Mutations at the interface of a nanobody with a virion structural protein

A phenylalanine on a β-strand of the target, a virion structural protein, offers its ring to the first binding loop (CDR1) of a 123-residue nanobody. The site also includes a strand edge open to backbone pairing, several acidic side chains and a short stretch of mixed polar and hydrophobic residues. All structures and effects on binding described here are model predictions, untested by experiment.

Target sequence: MTIPQTALDQWLVDKGIRSAYEVNSGDCENFAMDHQEYIPGSEIIGTDNMLGWDTDYPGHIWLFDGSKHYDSEALEGVVDYLDLPIFKRYINRSSTNDAGNVSL

Starting nanobody: QVQLQESGGGLVQAGSSLRLACAATGSVSSILIIGWYRQAPGKQRGMVAIINRGGDTYYADSVKGRFTISRDNAKNTVYLQMNSLKPEDTATYYCHALSIVRGTTYNLLYPYWGQGTQVTVSS

Residues are numbered sequentially along each chain, without an antibody numbering scheme. In the starting design, binder Leu32 and Ile33 rest against that phenylalanine, target Phe64. In CDR3, binder Asn107 and Leu109 pair their backbone with the strand carrying target Ile44 and Gly46. CDR2 meets target Gly66, Ser67 and Val79, while framework and CDR3 side chains cover target Asp80, Tyr81 and Leu82. Each variant is made from, and compared with, the best design so far, called the baseline.

(1) I100A shortens a CDR3 isoleucine that only grazes target Glu43 and Ile45. The variant ranks about level with the baseline and is not kept. Ala100 makes no persistent contact with the target, which suggests that the larger side chain contributes little in this pose.

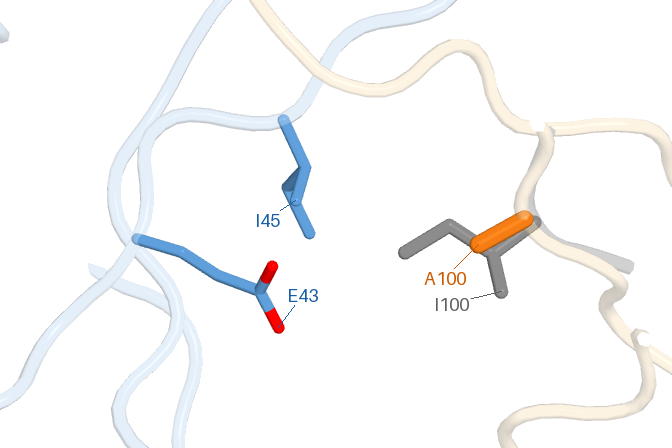
I100A beside target Glu43 and Ile45, with the old side chain in gray, the new one in orange and target residues in blue. Only one of the repeated predictions is pictured each time, with dashes for its possible hydrogen bonds; a bond that most other predictions lack is treated as absent in the text.

(2) L109Q+Y110P changes adjacent CDR3 residues. Leu109 lies against target Ile45 and Trp62 and shares a backbone hydrogen bond with target Gly46, while Tyr110 rests on target Met50. The predicted effect is neutral, and the baseline stays. In a shifted pose, Gln109 pairs its backbone with target Asp48, and Pro110 brushes target Asp48 and Asn49. Binder Tyr106 loses much of its packing, but binder Tyr58, Leu98 and Leu108 gain packing against target Ser67, Trp62 and Gly46, respectively. The gains and losses may offset each other.

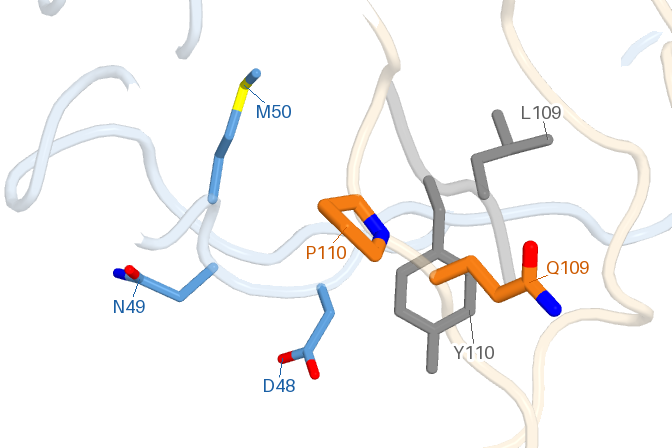
L109Q+Y110P near target Asp48, Asn49 and Met50, with the old binder superposed on the new pose.

(3) Y58N replaces a CDR2 tyrosine that hydrogen-bonds to target Ser67 and leans on target Val79. This variant scores about the same as the baseline and is set aside. Asn58 keeps the contact with target Val79 but loses the hydrogen bond, so neither that bond nor the aromatic ring appears essential.

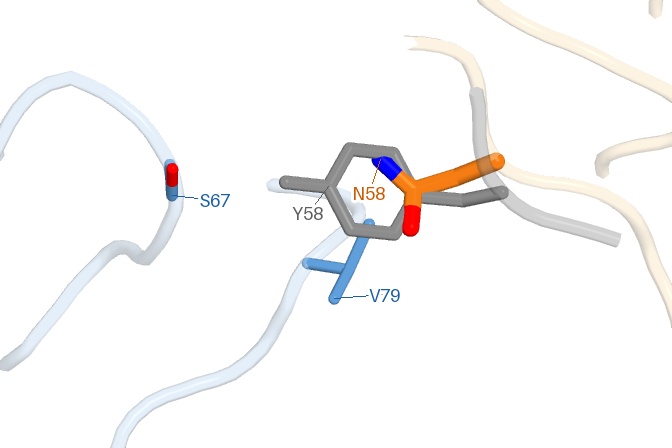
Y58N with target Ser67 and Val79.

(4) Y58F+L109R removes the hydroxyl from the tyrosine bonded to target Ser67 and puts arginine in place of the leucine lying on target Ile45 and Trp62. The variant is expected to be a weaker binder and is dropped. No reliable pose emerges, so its contacts are unknown. A charged group may be poorly accommodated on the hydrophobic surface that leucine covers, although the effects of the two mutations cannot be separated.

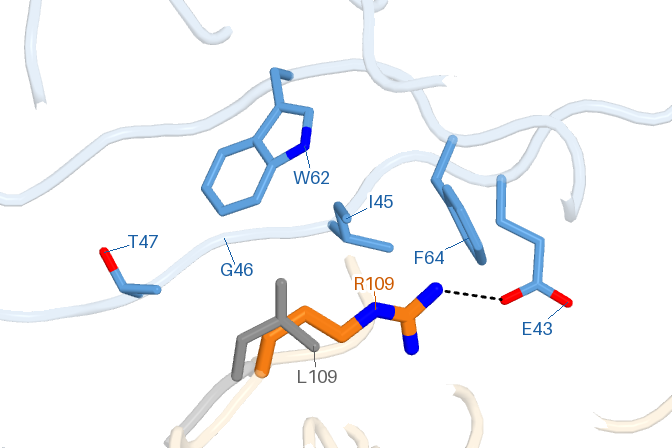
L109R among target Glu43, Ile45, Gly46, Trp62 and Phe64.

(5) Y58G removes the entire CDR2 side chain that meets target Ser67 and Val79. It ranks lower than the baseline, which is retained. The binder's placement is too uncertain to assign contacts. Since asparagine is tolerated here, the likely cost is having no side chain to reach target Val79, or the extra backbone freedom that glycine brings.

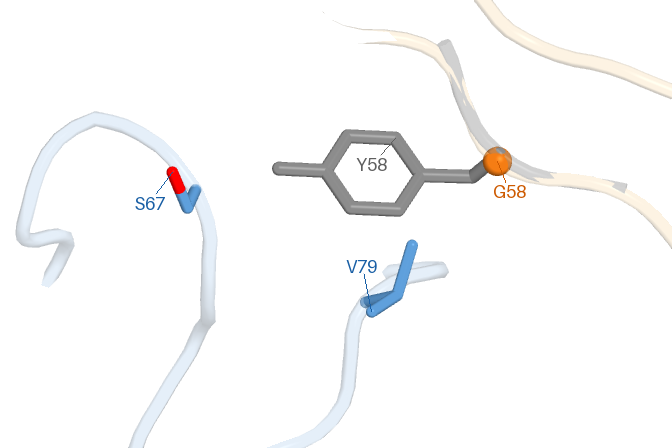
Y58G near target Ser67 and Val79, with the variant superposed on the earlier design's pose.

(6) Y110F takes the hydroxyl off the CDR3 tyrosine that rests on target Met50. Predicted binding is essentially unchanged, and the mutation is not adopted. Phe110 settles against target Leu51 and Trp53 instead, apparently exchanging one hydrophobic contact surface for another of similar value.

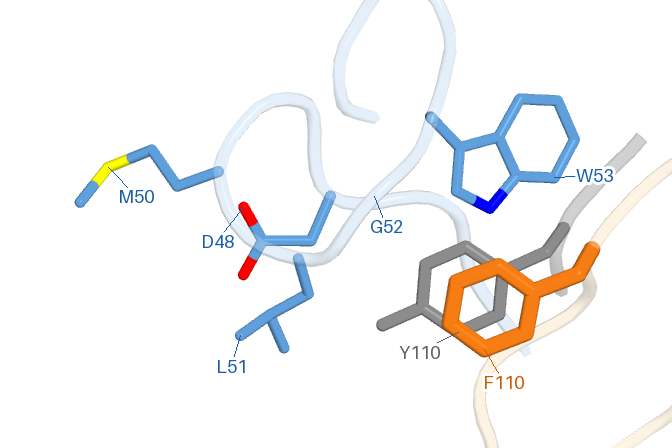
Y110F beside target Met50, Leu51 and Trp53.

(7) Y106R introduces a positive charge where a CDR3 tyrosine lies across target Glu29, Ile44, Gly46 and Ile61. The variant ranks alongside the baseline without replacing it. Arg106 forms salt bridges with target Glu29 and Asp48, but the ring's packing is gone and binder Asn107 loses its backbone bond to target Ile44. Charge pairing seems to suit this acidic spot only well enough to repay those losses.

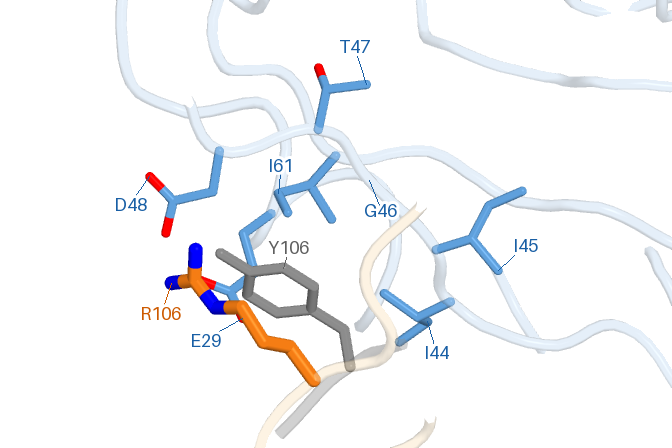
Y106R with target Glu29, Ile44, Gly46, Asp48 and Ile61.

(8) T105H enlarges a CDR3 residue in glancing contact with target Glu29. The predicted effect is neutral, so threonine stays. His105 makes the same marginal contact, consistent with a position at the rim of the interface where added bulk finds little to engage.

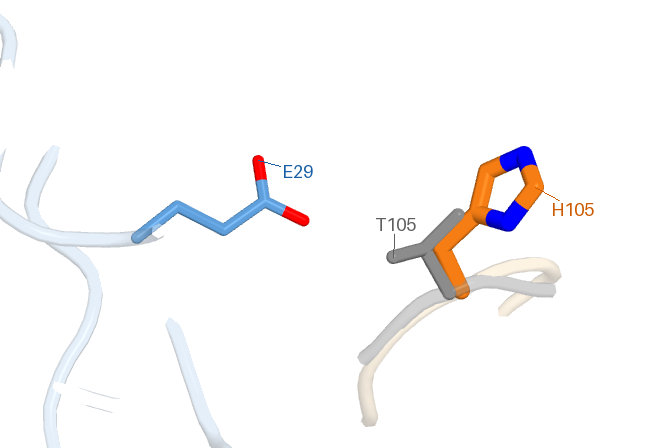
T105H next to target Glu29.

(9) N107K alters the CDR3 asparagine that hydrogen-bonds to target Glu43 and pairs its backbone with target Ile44 and Gly46. The variant scores above the baseline and takes its place. Lys107 preserves the backbone pairing, lies along target Glu43 and forms a salt bridge with it. Elsewhere, binder Tyr58 gains packing against target Ser67, and binder Tyr106 loses it at target Gly46. The probable advantage is a complementary charge added with the strand pairing intact, whereas Y106R gains its salt bridges while losing part of that pairing.

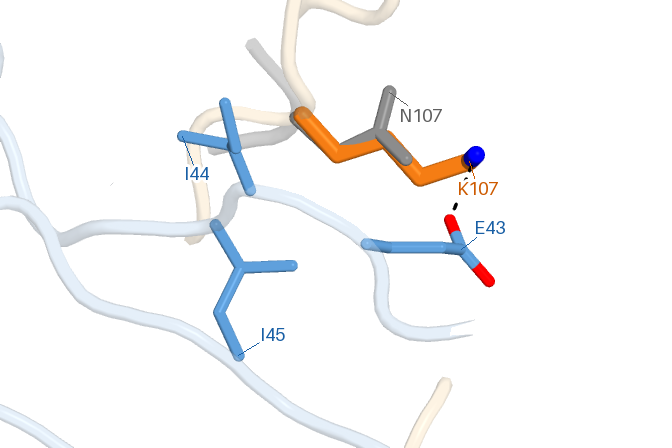
N107K alongside target Glu43, Ile44 and Ile45.

(10) L108F, made on the baseline that now carries N107K, puts an aromatic ring in place of a CDR3 leucine touching target Gly46 and Asp48. The predicted effect is negative, and leucine is retained. Phe108 touches the same target residues, while binder Pro111 gains contact with target Trp53 and binder Tyr58 loses its packing against target Ser67. The ring may fit less well between the residues that pair with the strand, but the contacts give no clear explanation.

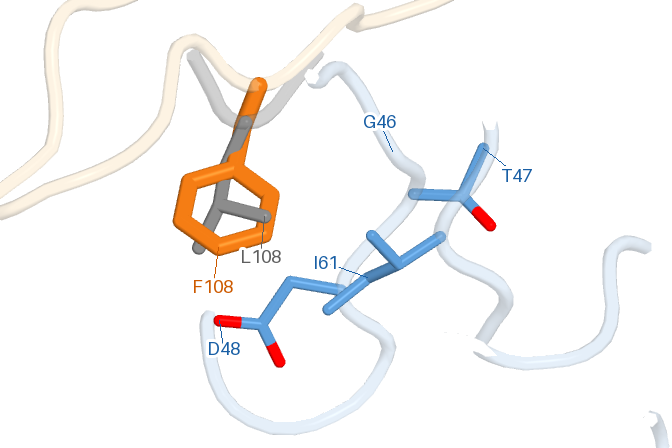
L108F near target Gly46, Thr47, Asp48 and Ile61.

(11) D56S replaces a CDR2 aspartate that has no lasting contact with the target. The variant is expected to be a stronger binder and becomes the baseline. Ser56 only skims target Ser67, which hardly accounts for the gain. One possibility is that removing a negative charge eases repulsion from a target rich in acidic residues.

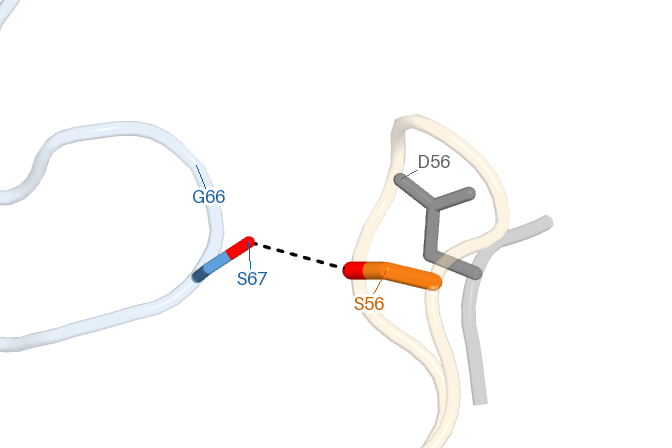
D56S near target Gly66 and Ser67.

(12) V101G removes a CDR3 side chain that, in the N107K+D56S baseline, sits against target Trp53. It scores far below the baseline and is discarded. Gly101 has no stable partner and the pose moves, with binder Ile33 leaving target Phe64 and binder Gln44 gaining packing against target Asn92. Loss of a hydrophobic contact and greater loop flexibility could both contribute to so large a drop.

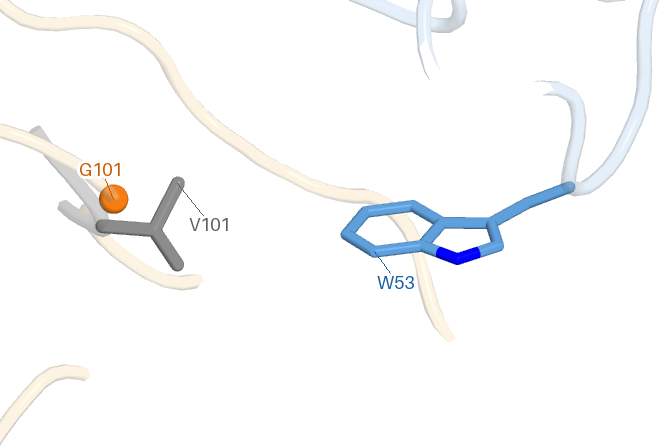
V101G with target Trp53.

(13) L32V substitutes a shorter, β-branched side chain for the CDR1 leucine on target Phe64. The variant ranks far lower, leaving the baseline in place. Val32 scarcely reaches the ring, and a new contact between binder Leu108 and target Gly46 evidently does not compensate. The likely fault is poor packing against target Phe64, which may reflect valine's shape as much as its size.

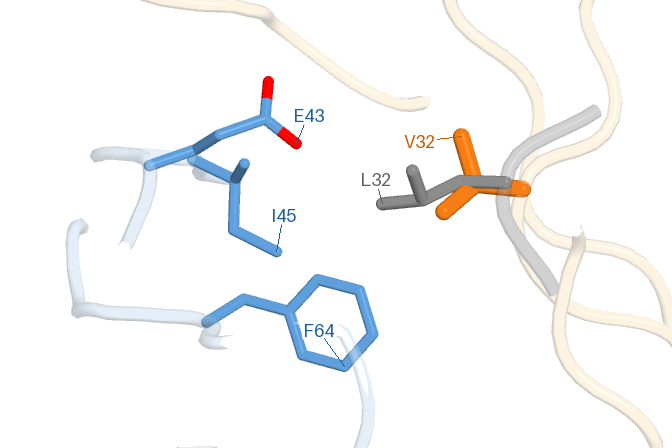
L32V beside target Glu43, Ile45 and Phe64.

(14) Y110L changes a CDR3 tyrosine that in the current baseline lies against target Trp53 and hydrogen-bonds to the backbone of target Asp54. A much weaker binder is predicted, and the mutation is rejected. Leu110 holds no steady contact and the pose shifts. Binder Tyr106 trades target Glu29 for Gly46 and Asp48, and binder Asn52 gains a hydrogen bond to target Ser67. An aromatic ring may suit target Trp53 in this pose, in keeping with the tolerance of phenylalanine. It is not a universal requirement, since proline is tolerated together with L109Q in the starting design.

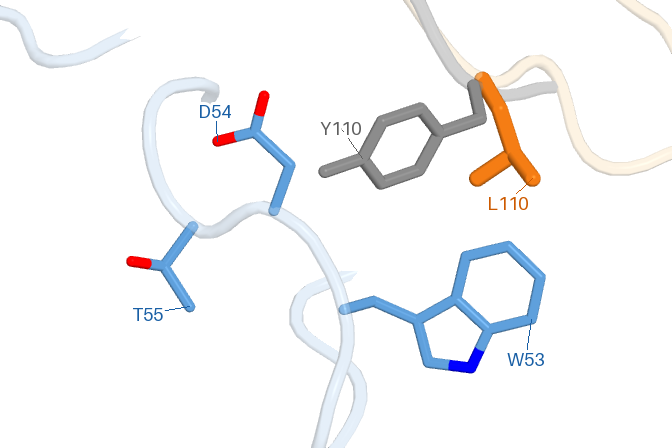
Y110L near target Trp53, Asp54 and Thr55.

(15) V28I adds a carbon to a CDR1 residue with no regular target contact. The variant scores on a par with the baseline and is not carried forward. Ile28 also stays clear of the target. Binder Leu109 gains packing against target Gly46 while binder Ile33 loses target Phe64, so losing the latter contact need not be costly by itself.

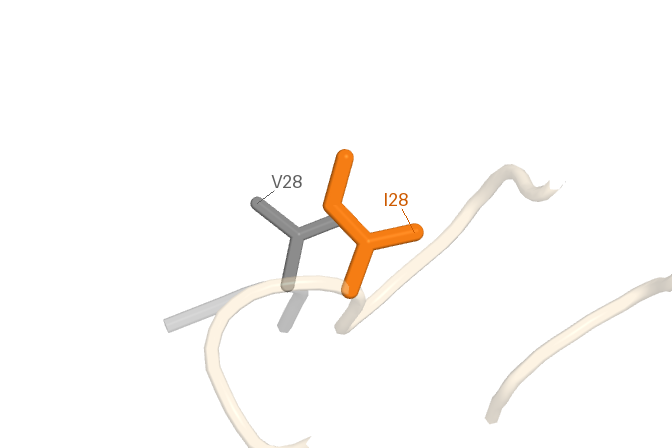
V28I, with no target residue close enough to be drawn.

(16) L32M+P111I replaces both the CDR1 leucine on target Phe64 and a CDR3 proline on target Tyr57. The pair ranks lower than the baseline and is not kept. In an altered pose, Ile111 contacts target Tyr57 and Tyr81, but Met32 only brushes target Phe64. Binder Ile50 and Ile100 gain packing against target Val79 and Ile45, respectively, and binder Asn52 bonds to target Ser67. As with L32V, loosened contact at target Phe64 may outweigh the additions, though neither mutation is tested alone.

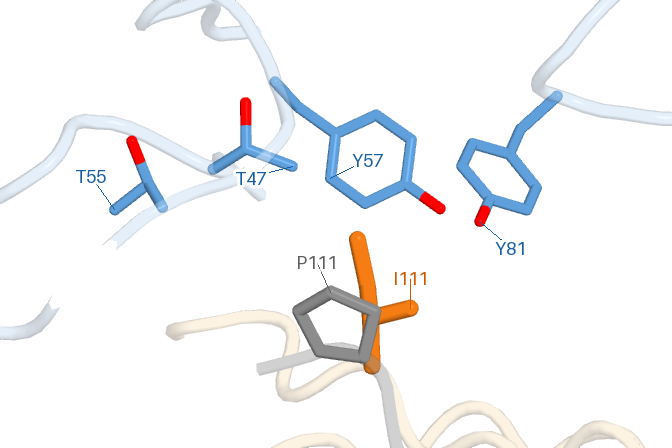
P111I among target Thr47, Thr55, Tyr57 and Tyr81.

(17) R102Y+K107N changes a CDR3 arginine with no sustained target contact and reverts the lysine that forms a salt bridge with target Glu43 and backbone bonds with target Ile44 and Gly46. The predicted effect is strongly negative, and the baseline stands. The variant has no dependable pose. Losing the salt bridge is a plausible cause given the result for N107K, but the pair removes two positive charges near an acidic target, and R102Y may share responsibility.

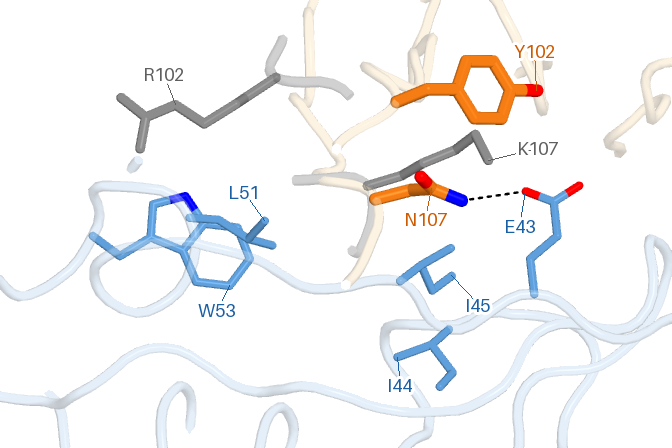
R102Y+K107N with target Glu43, Ile44, Ile45, Leu51 and Trp53.

(18) L32A+P111V places alanine at the CDR1 position on target Phe64 and valine at the CDR3 position on target Tyr57. The variant ranks higher and becomes the baseline. The pose shifts, with Ala32 still packed against target Phe64 and Val111 meeting target Leu51 and Tyr81. Binder Ile50, Asn52 and Ile100 gain the same contacts as in variant 16, while binder Leu108, Leu109 and Trp113 lose packing against target Asp48, Ile45 and Leu82, respectively. Because those gains also occur in a lower-ranked variant, they cannot be the whole explanation. A small residue may let CDR1 sit closely against target Phe64 while valine fits the hydrophobic surface by target Tyr81, but the credit belongs to the pair.

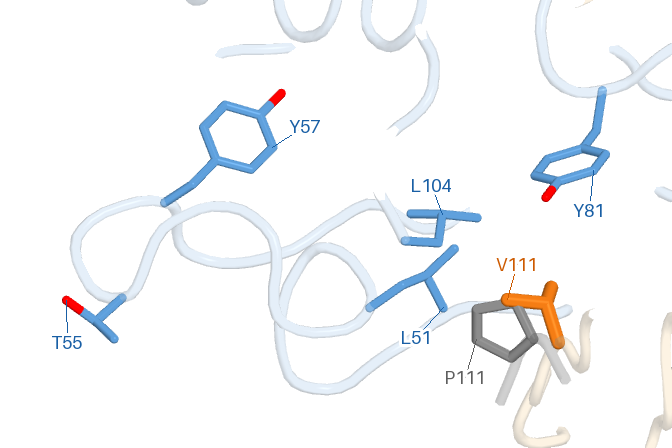
P111V among target Leu51, Thr55, Tyr57, Tyr81 and Leu104.

(19) R102S shortens and neutralizes the CDR3 arginine that lacks a steady target partner. Expected binding is about the same, so arginine remains. Ser102 likewise makes no lasting contact, and binder Val111 loses its packing against target Leu51. The charge at position 102 seems dispensable here, which points toward K107N as the larger problem in variant 17 without ruling out an effect of the tyrosine.

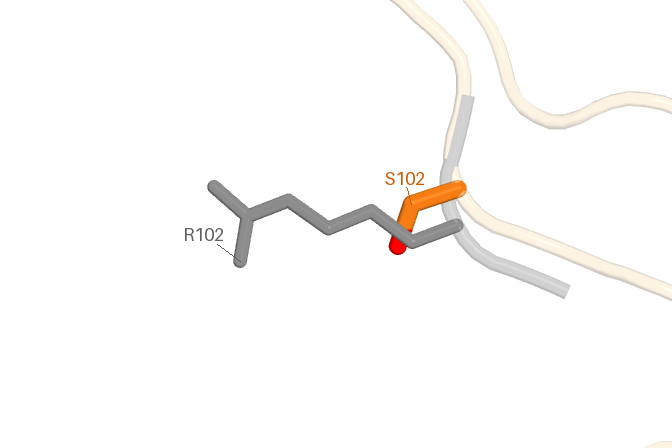
R102S, with no target residue near enough to be shown.

The best design overall is variant 18, which carries L32A+D56S+N107K+P111V. It ranks far higher than the starting nanobody, and its interface is predicted with confidence.

Final nanobody: QVQLQESGGGLVQAGSSLRLACAATGSVSSIAIIGWYRQAPGKQRGMVAIINRGGSTYYADSVKGRFTISRDNAKNTVYLQMNSLKPEDTATYYCHALSIVRGTTYKLLYVYWGQGTQVTVSS

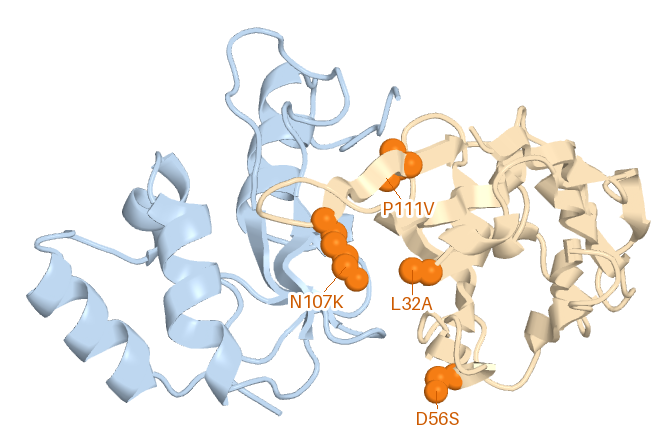
The final complex, with the target in pale blue, the binder in pale orange and the side chains that differ from the start as orange spheres.

The predictions favor a binder whose CDR3 pairs its backbone with target Ile44 and Gly46 through positions 107 and 109, with a lysine at 107 to meet target Glu43. Around this pairing, binder Tyr106 covers target Glu29, Ile44 and Ile61, Leu109 rests on target Trp62, and Ile100 reaches target Ile45 and Phe64. Charge appears to help selectively: lysine at 107 and neutral serine in place of aspartate at 56 are favored, whereas adding arginine at 106 or removing it at 102 makes little difference.

Close nonpolar contact with target Phe64 is also favored, supplied by leucine at binder position 32 or, better, by alanine there combined with valine at 111. Target Tyr81 is met by binder His96, Leu98 and Val111, and target Asp80 by framework Tyr37 and Met47, though of these only position 111 is varied. In CDR2, Ile50 and Tyr58 cover target Val79 and Asn52 hydrogen-bonds to target Gly66 and Ser67. Position 58 appears to need a side chain that reaches target Val79, and either tyrosine or asparagine serves.

The predictions disfavor glycine at binder positions 58 and 101, valine at 32, phenylalanine at 108 and leucine at 110, along with the pairs Y58F+L109R, L32M+P111I and R102Y+K107N. The penalties at 101 and 110 arise in an earlier pose in which both residues contact target Trp53, so they may depend on how the loop sits. Across the site, the predicted fit depends on side-chain shape, and one hydrophobic residue cannot be assumed to stand in for another.